Target, a phage tail tube protein from Exiguobacterium (possibly one domain of it): MARGIDFLIMVNTGTSEVPAYTKVGGQRGGTINFETDTIDLTSKDSDGWSFEDYGISSWNIEGDGIFTEDDTTHDALINAFMNKESLLVRYKYPSGKAYEGSVIVTEFPIEAPYDDVATYSVTLQGQGAPLKVPAE

Starting binder, a 67-residue minibinder: SELERRIRRLRRVIRIIERILAKVRRFAAESGGDPEQIERQQEFIEYVQRVLDQLRRRLAEAEAALQ

Here is the predicted structure of the unmutated complex.
């Protein structure tokens, strides 16, 4: 089964006009999260019961992996993080469909545990709603 | 030996971190930016430097143990 490529984080290594989505090198895991805040509407007229409505929706991607030599996807993440620039990404499902959107890199820890491997973790915070991209 | 293998892996990881640090410093020097960008650049450079320093200490200890 294709479990090892079941879910893929991809980043644009091309331009905004001609995107080229490339699998982030060395990735071991990744999760896309969708969240919706609530707005508290509770009042004295609520008789002690909570009333809430939908607030702002957001999405993020959390991923991790191993650094390799001269990987342009790692350079793209580093550059976006360092310069606080947005980056186009895809989160691709085993079916081939994907969520595509603009993100900012909010966390980019680099670790070198004593097992002598250089690893990264990345948090990609969605900017606006993502677009669904159908399977090819 | 296993110690010799660990030393080779440490040297490889150090090379990767050194390249990252060099890239991070180059990006910072070329970008300029507002104060918040500069602060993040400095914090990240310092962080990567600390990782590198720790790895260099581990390598030195392993090399001493080999002799």
């Amino acid at each position: 089964m294709a479990r090892g490529i079941d879910f893929l984080i991809m980043v644009n290594t091309g331009t905004s006009e001609v995107p080229a989505y490339t699998k982030v090198g060395g990735q071991r895991g990744g999760t896309i999260n969708f969240e919706t805040d609530t707005i508290d509407l509770t009042s004295k007229d609520s008789d002690g019961w909570s009333f809430e409505d939908y607030g702002i929706s957001s999405w993020n991607i959390e991923g991790d992996g191993i650094f390799t030599e001269d990987d342009t996807t790692h350079d793209a993440l580093i550059n976006a993080f360092m310069n606080k620039e947005s980056l186009l990404v895809r989160y691709k499902y085993p079916s081939g469909k994907a969520y595509e959107g603009s993100v900012i890199v909010t966390e980019f820890p680099i670790e070198a545990p004593y097992d002598d491997v250089a690893t990264y973790s990345v948090t990609l915070q969605g900017q606006g709603a993502p677009l669904k991209v159908p399977a090819e | 030996s296993e110690l010799e293998r660990r030393i080779r892996r440490l040297r490889r990881v150090i090379r990767i971190i050194e390249r990252i640090l060099a890239k991070v410093r180059r990006f910072a020097a070329e970008s300029g930016g507002d104060p918040e960008q500069i602060e993040r650049q400095q914090e990240f450079i310092e962080y990567v430097q600390r990782v590198l320093d720790q790895l260099r200490r581990r390598l030195a200890e392993a090399e001493a143990a080999l002799q």

The site on the target comprised a helical face (D75, I78, N79, F81, M82, N83), strand residue V105, and loop residues F67 to D71, K84 and much of F108 to A118. The binder lay against it with two helices. All structures and binding effects described here were predicted, and none were measured.

The first design was V13A+I20V+V48Q. In binder helix 1, V13 had rested on target D116, V117 and A118, and I20 on target F67 and I110. V48, in helix 2, had only grazed I110. There was reason to expect that these mutations made binding much weaker. No reliable pose emerged. Shrinking two hydrophobic contacts while adding a polar group nearby may have loosened the interface, although the three effects could not be separated. The starting binder remained the parent sequence.

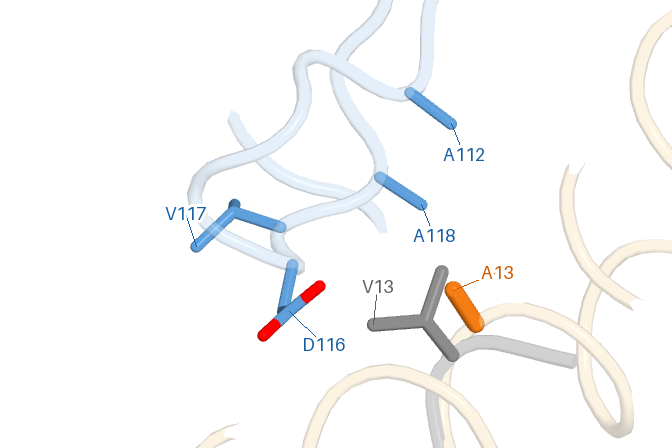
V13A, overlaid on the parent pose near target A112 and D116 to A118, with the old side chain gray, the new one orange and target residues blue. Dashes in these pictures mark polar contacts in a single prediction; some don't hold up in repeat predictions, and the text doesn't count them.

Next came Q41F in helix 2, where the glutamine had packed against target M82 and hydrogen-bonded to target N83. For the binder in complex with the target, this was a predicted affinity-reducing change. F41 kept the M82 contact but could not form the hydrogen bond, and binder Q37 lost its bond to the N83 backbone. A few contacts appeared elsewhere, yet this polar edge seemed better served by an amide than by a ring. Q41 was kept.

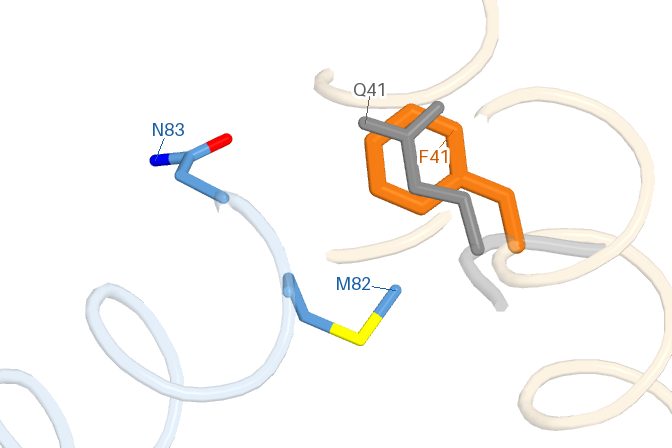
Q41F beside target M82 and N83.

Logged L10H+V24A+R40W. Binder L10 had made no lasting target contact, V24 had touched target M82, and R40 had lain against target F81 and K84, donating a hydrogen bond to the F81 backbone. Predicted affinity for the target: worsened. The binder could not be placed with confidence. Tryptophan would remove the like-charge pairing with K84 but might not reproduce arginine's flexible reach to the backbone. No single mutation could be blamed, and none was retained.

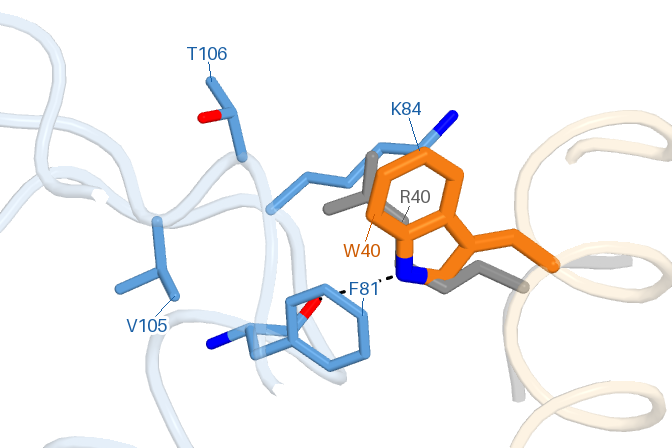
R40W among target F81, K84, V105 and T106.

L10I+V51R paired another change at binder L10 with one at V51, a helix 2 residue that had brushed target I110 and A112. Owing to these mutations, the modelled complex weakened. I10 reached target Y114, and R51 hydrogen-bonded to the I110 backbone, so the new contacts did not explain the decline. A charge beside hydrophobic residues, or a beta-branched side chain in helix 1, may have carried a cost. The parent sequence stood.

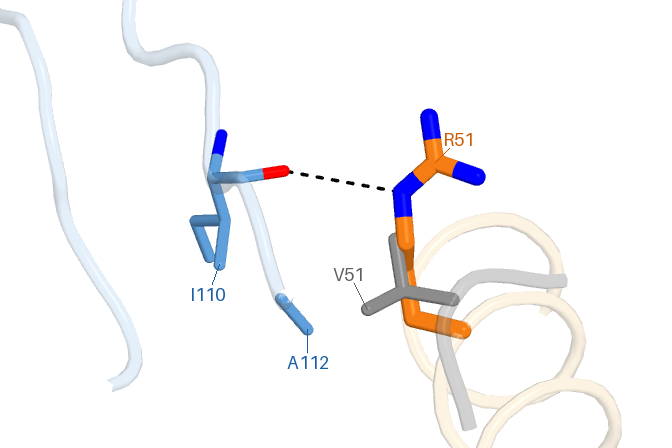
V51R next to target I110 and A112.

The next design carried I20V alone, at the binder isoleucine that had contacted target F67 and I110. There was reason to expect that I20V made binding weaker. V20 touched target I78 instead, while binder I16 took up F67, and binder R6 and R58 formed salt bridges with target D116. Valine, one carbon shorter, probably filled this hydrophobic patch less well, and the mutation was dropped.

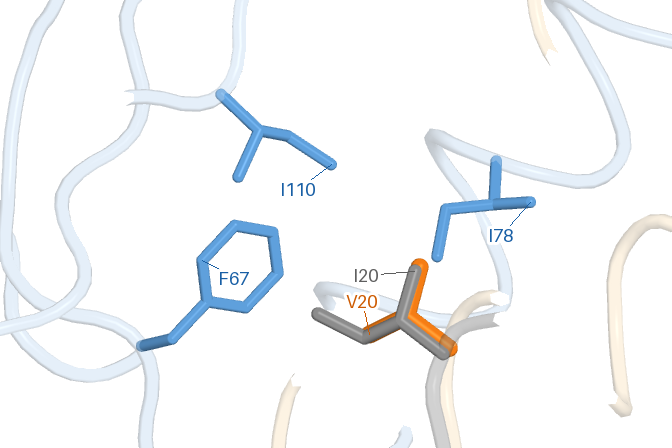
I20V with target F67, I78 and I110.

R9V+L10M+F44Y followed. Besides binder L10, it altered R9, which had leaned on target D116, and F44, which had sat against target F81, M82 and I110. The variant was computed to reduce affinity, and it gave no dependable pose. A tyrosine hydroxyl could be costly to bury among those nonpolar side chains, and R9V removed a positive charge near an acidic loop. Either explanation was plausible, and the parent sequence was unchanged.

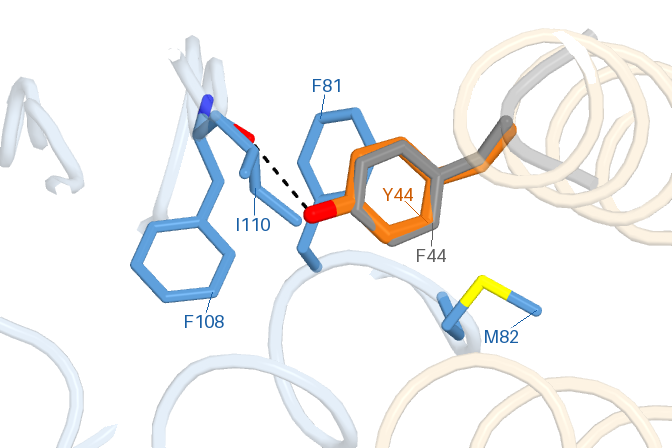
F44Y among target F81, M82, F108 and I110.

Logged R58V. Late in helix 2, the arginine had hydrogen-bonded to the backbone of target A112 and P113 and packed against target Y114. Predicted affinity for the target: worsened. The binder's position became uncertain. Valine has neither the length nor the side-chain hydrogen-bond donors of arginine, so an anchor on this loop was probably lost. R58 stayed.

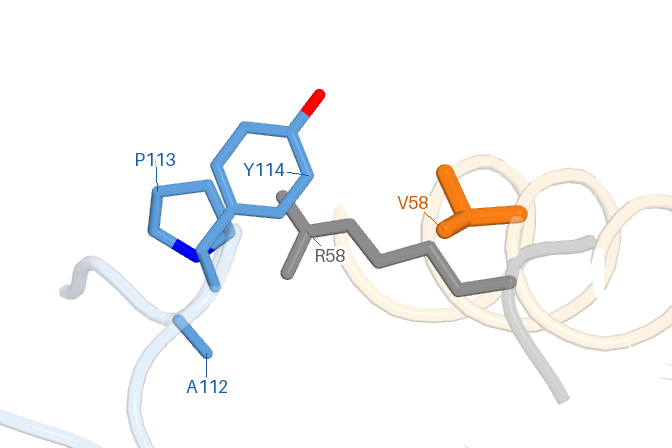
R58V near target A112, P113 and Y114.

I20M returned to the binder position facing target F67 and I110. With this mutation, the complex was predicted to hold together about as before. M20 kept both contacts and added target I78. Taken with the valine result, this suggested that the patch needed a nonpolar side chain at least as large as isoleucine but tolerated a different shape. With no clear gain, I20 was kept.

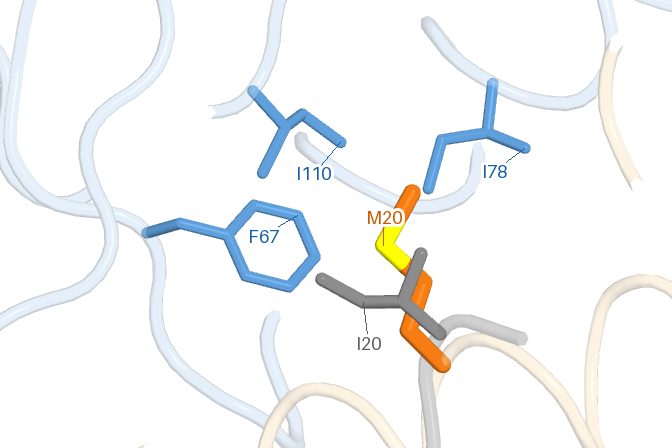
I20M with target F67, I78 and I110.

R19Q changed a helix 1 arginine that had packed on target E69 and formed a salt bridge with target D70. There was reason to expect that it made binding neither stronger nor weaker. Q19 scarcely reached either acid, while binder I16 gained target F67 and I20 gained target I78. The salt bridge may have been worth little, as is common for exposed ion pairs, or the added packing made up for it. The parent sequence kept R19.

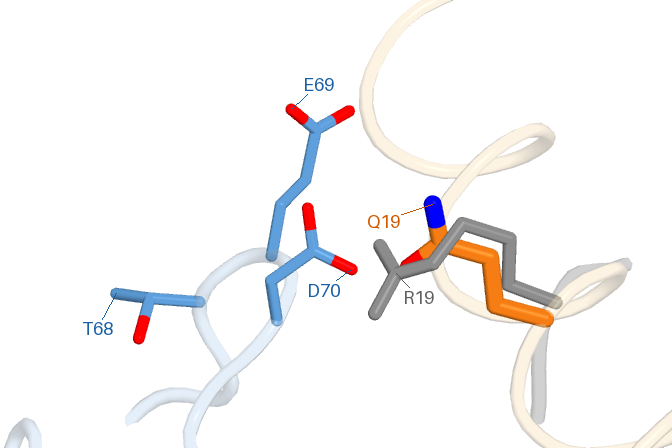
R19Q beside target T68, E69 and D70.

R6N+R58M replaced two binder arginines. R6 had lacked a stable target contact, whereas R58 had held the target loop from A112 to Y114. In complex with the target, this variant was predicted to lower affinity. No trustworthy pose was found. Methionine restored much of the length that valine lacked, which hinted that arginine's charged, hydrogen-bonding tip mattered, though R6N may also have contributed. Both mutations were set aside.

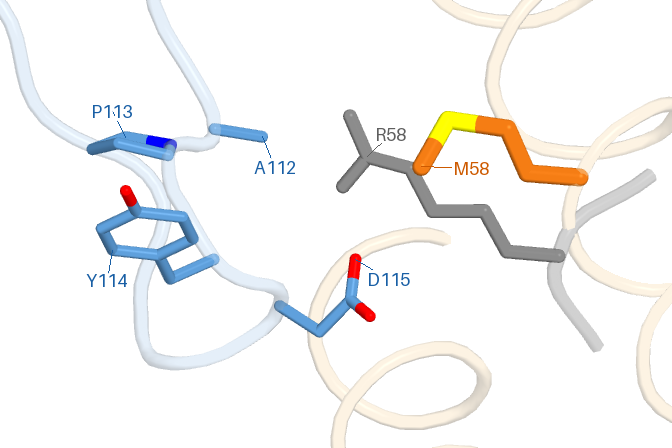
R58M near target A112, P113, Y114 and D115.

Logged L10H on its own, at the helix 1 leucine with no regular target partner. Predicted affinity for the target: worsened. H10 found no partner either, although binder R9 gained a hydrogen bond to the target D115 backbone, and I20 and F44 reached target I78. These contacts did not account for the loss. Leucine may have supported the binder's own helix or core, and it was retained.

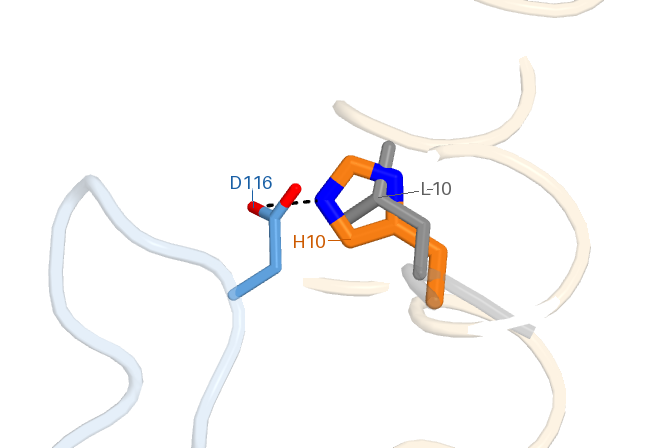
L10H near target D116.

F27I altered the helix 1 ring that had rested on target I78 and N79. Owing to F27I, the modelled complex strengthened. I27 packed against N79 and target M82, binder I17 reached target A118, and binder R40 and Q41 hydrogen-bonded to the backbone of target V105 and M82, respectively. The salt bridge from binder K23 to target D75 disappeared, as did the bonds from Q37 and Q41 to target N83. The smaller side chain may have let the binder seat better on the target helix. This design became the parent sequence.

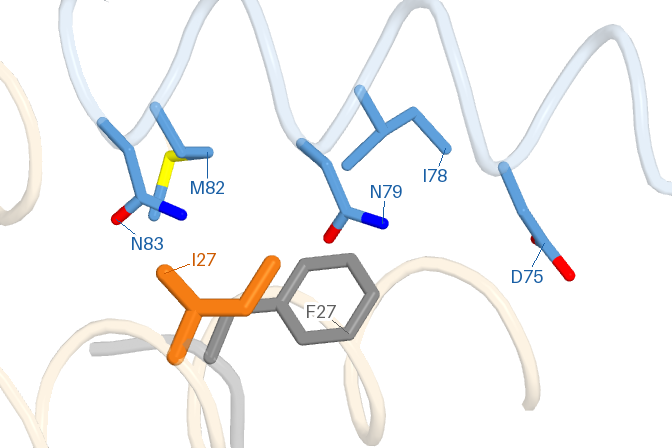
F27I against target D75, I78, N79, M82 and N83.

R19Y+L55P was made on that background, where binder R19 had paired with target D70 and L55, in helix 2, had touched target A112. There was reason to expect that the pair made binding stronger. Y19 packed on target E69 and hydrogen-bonded to both the side chain and backbone of D70, while P55 still touched A112. Binder K23 regained target D75, and S31 and Q37 bonded to target N83, although R40 lost V105. Tyrosine's broad ring and hydroxyl plausibly suited the acidic loop. Proline usually distorts a helix, and its share in the result was unknown. Both mutations were carried forward.

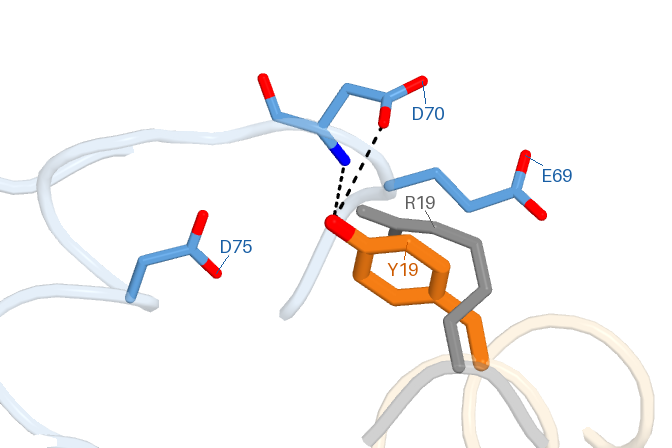
R19Y with target E69, D70 and D75.

The next design was V13L+V24A+D34S. Binder V13 had contacted target D116 and V117, V24 had touched target M82, and D34, in the loop between the helices, had made no persistent contact. For the complex, this was a predicted affinity-enhancing change. L13 spread across target A112 and D115 to A118, A24 still met M82, and S34 remained free of the target. Binder L10 formed a backbone-to-backbone hydrogen bond with D115, and Y19 traded its bond to the D70 side chain for one to target D75. Leucine's wider coverage of the loop seemed the likeliest cause, though it was not tested alone. All three entered the parent sequence.

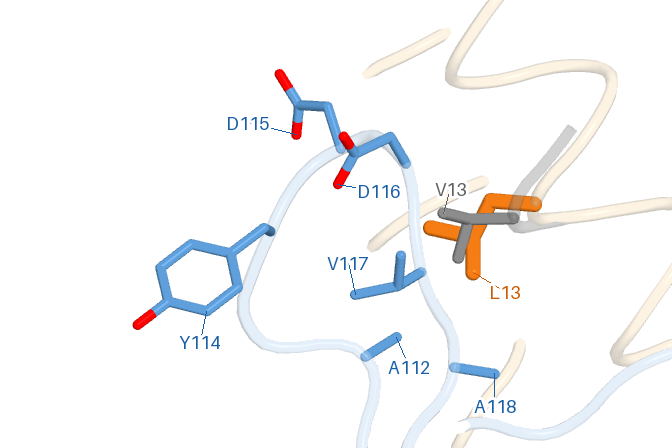
V13L against target A112 and Y114 to A118.

Logged L13K+A28L, both in helix 1. L13 had covered target A112 and D115 to A118, while A28 had barely met target M82. Predicted affinity for the target: sharply worsened. No convincing pose remained. Despite the nearby aspartates, lysine may have put a charge where nonpolar packing was needed, and leucine at position 28 may have crowded M82. Neither was adopted.

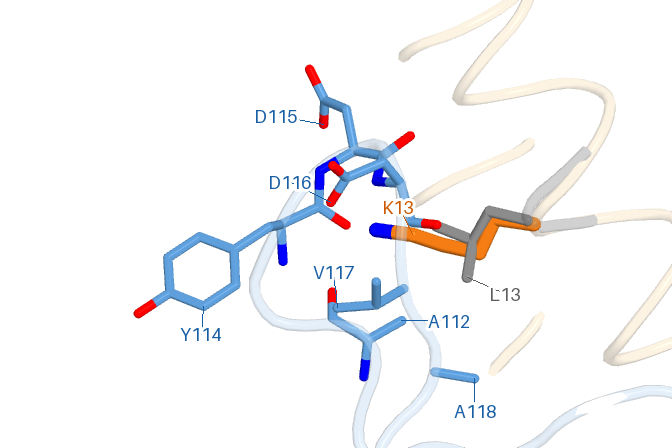
L13K, overlaid on the parent pose near target A112 and Y114 to A118.

Y19R+F44Y+V51R changed three binder residues. Y19 had engaged target E69, D70 and D75, F44 had nestled among target I78, F81, M82, F108 and I110, and V51 had skimmed I110. Owing to these mutations, the modelled complex weakened greatly, leaving no credible pose. F44Y and V51R had each appeared in an earlier weaker design, consistent with a penalty for polar groups near the hydrophobic center, but neither was isolated, and losing Y19 could also have mattered. The parent sequence was kept.

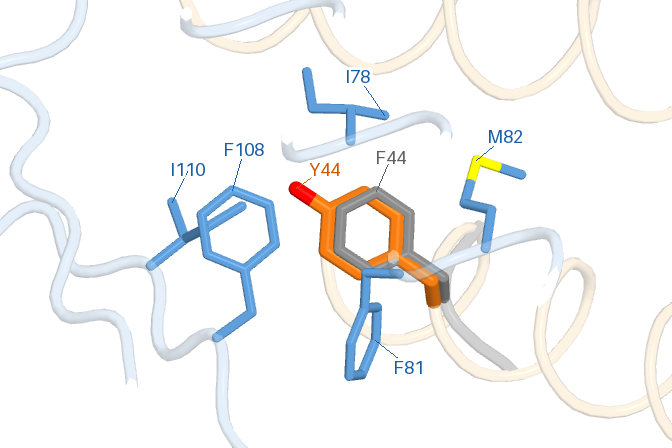
F44Y, overlaid on the parent pose among target I78, F81, M82, F108 and I110.

The best design overall carried V13L+R19Y+V24A+F27I+D34S+L55P. It had a confidently modelled interface and was predicted to bind far better than the starting binder.

Final sequence: SELERRIRRLRRLIRIIEYILAKARRIAAESGGSPEQIERQQEFIEYVQRVLDQPRRRLAEAEAALQ

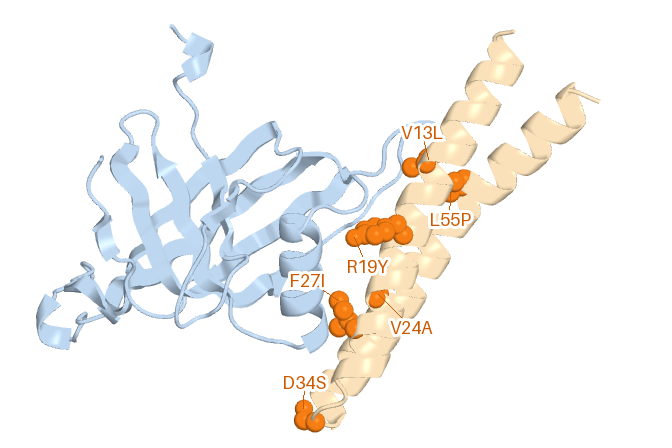
The whole final complex, with the target pale blue, the binder pale orange and side chains that differ from the start as orange spheres.

The predictions favored a nonpolar center on the binder: F44 against target I78, F81, M82, F108 and I110, isoleucine or methionine at position 20 near target F67, and isoleucine over phenylalanine at position 27 on the target helix. Leucine at position 13, covering the target A112 to A118 loop, and tyrosine at position 19, by target E69, D70 and D75, were also favored, though only within combined changes.

Around that center, the preferred design placed polar and charged binder residues. S31, Q37 and Q41 hydrogen-bonded to target N83, while R40 and Y47 bonded to the target backbone at F81 and I110. R15 paired with target E69, K23 with D75, and both R6 and R58 with D115. The predictions argued against valine at position 20, phenylalanine at 41, histidine at 10 and removal of the arginine at 58. Less certainly, since they were tried only in combinations, they also disfavored alanine or lysine at 13, tyrosine at 44 and arginine at 51.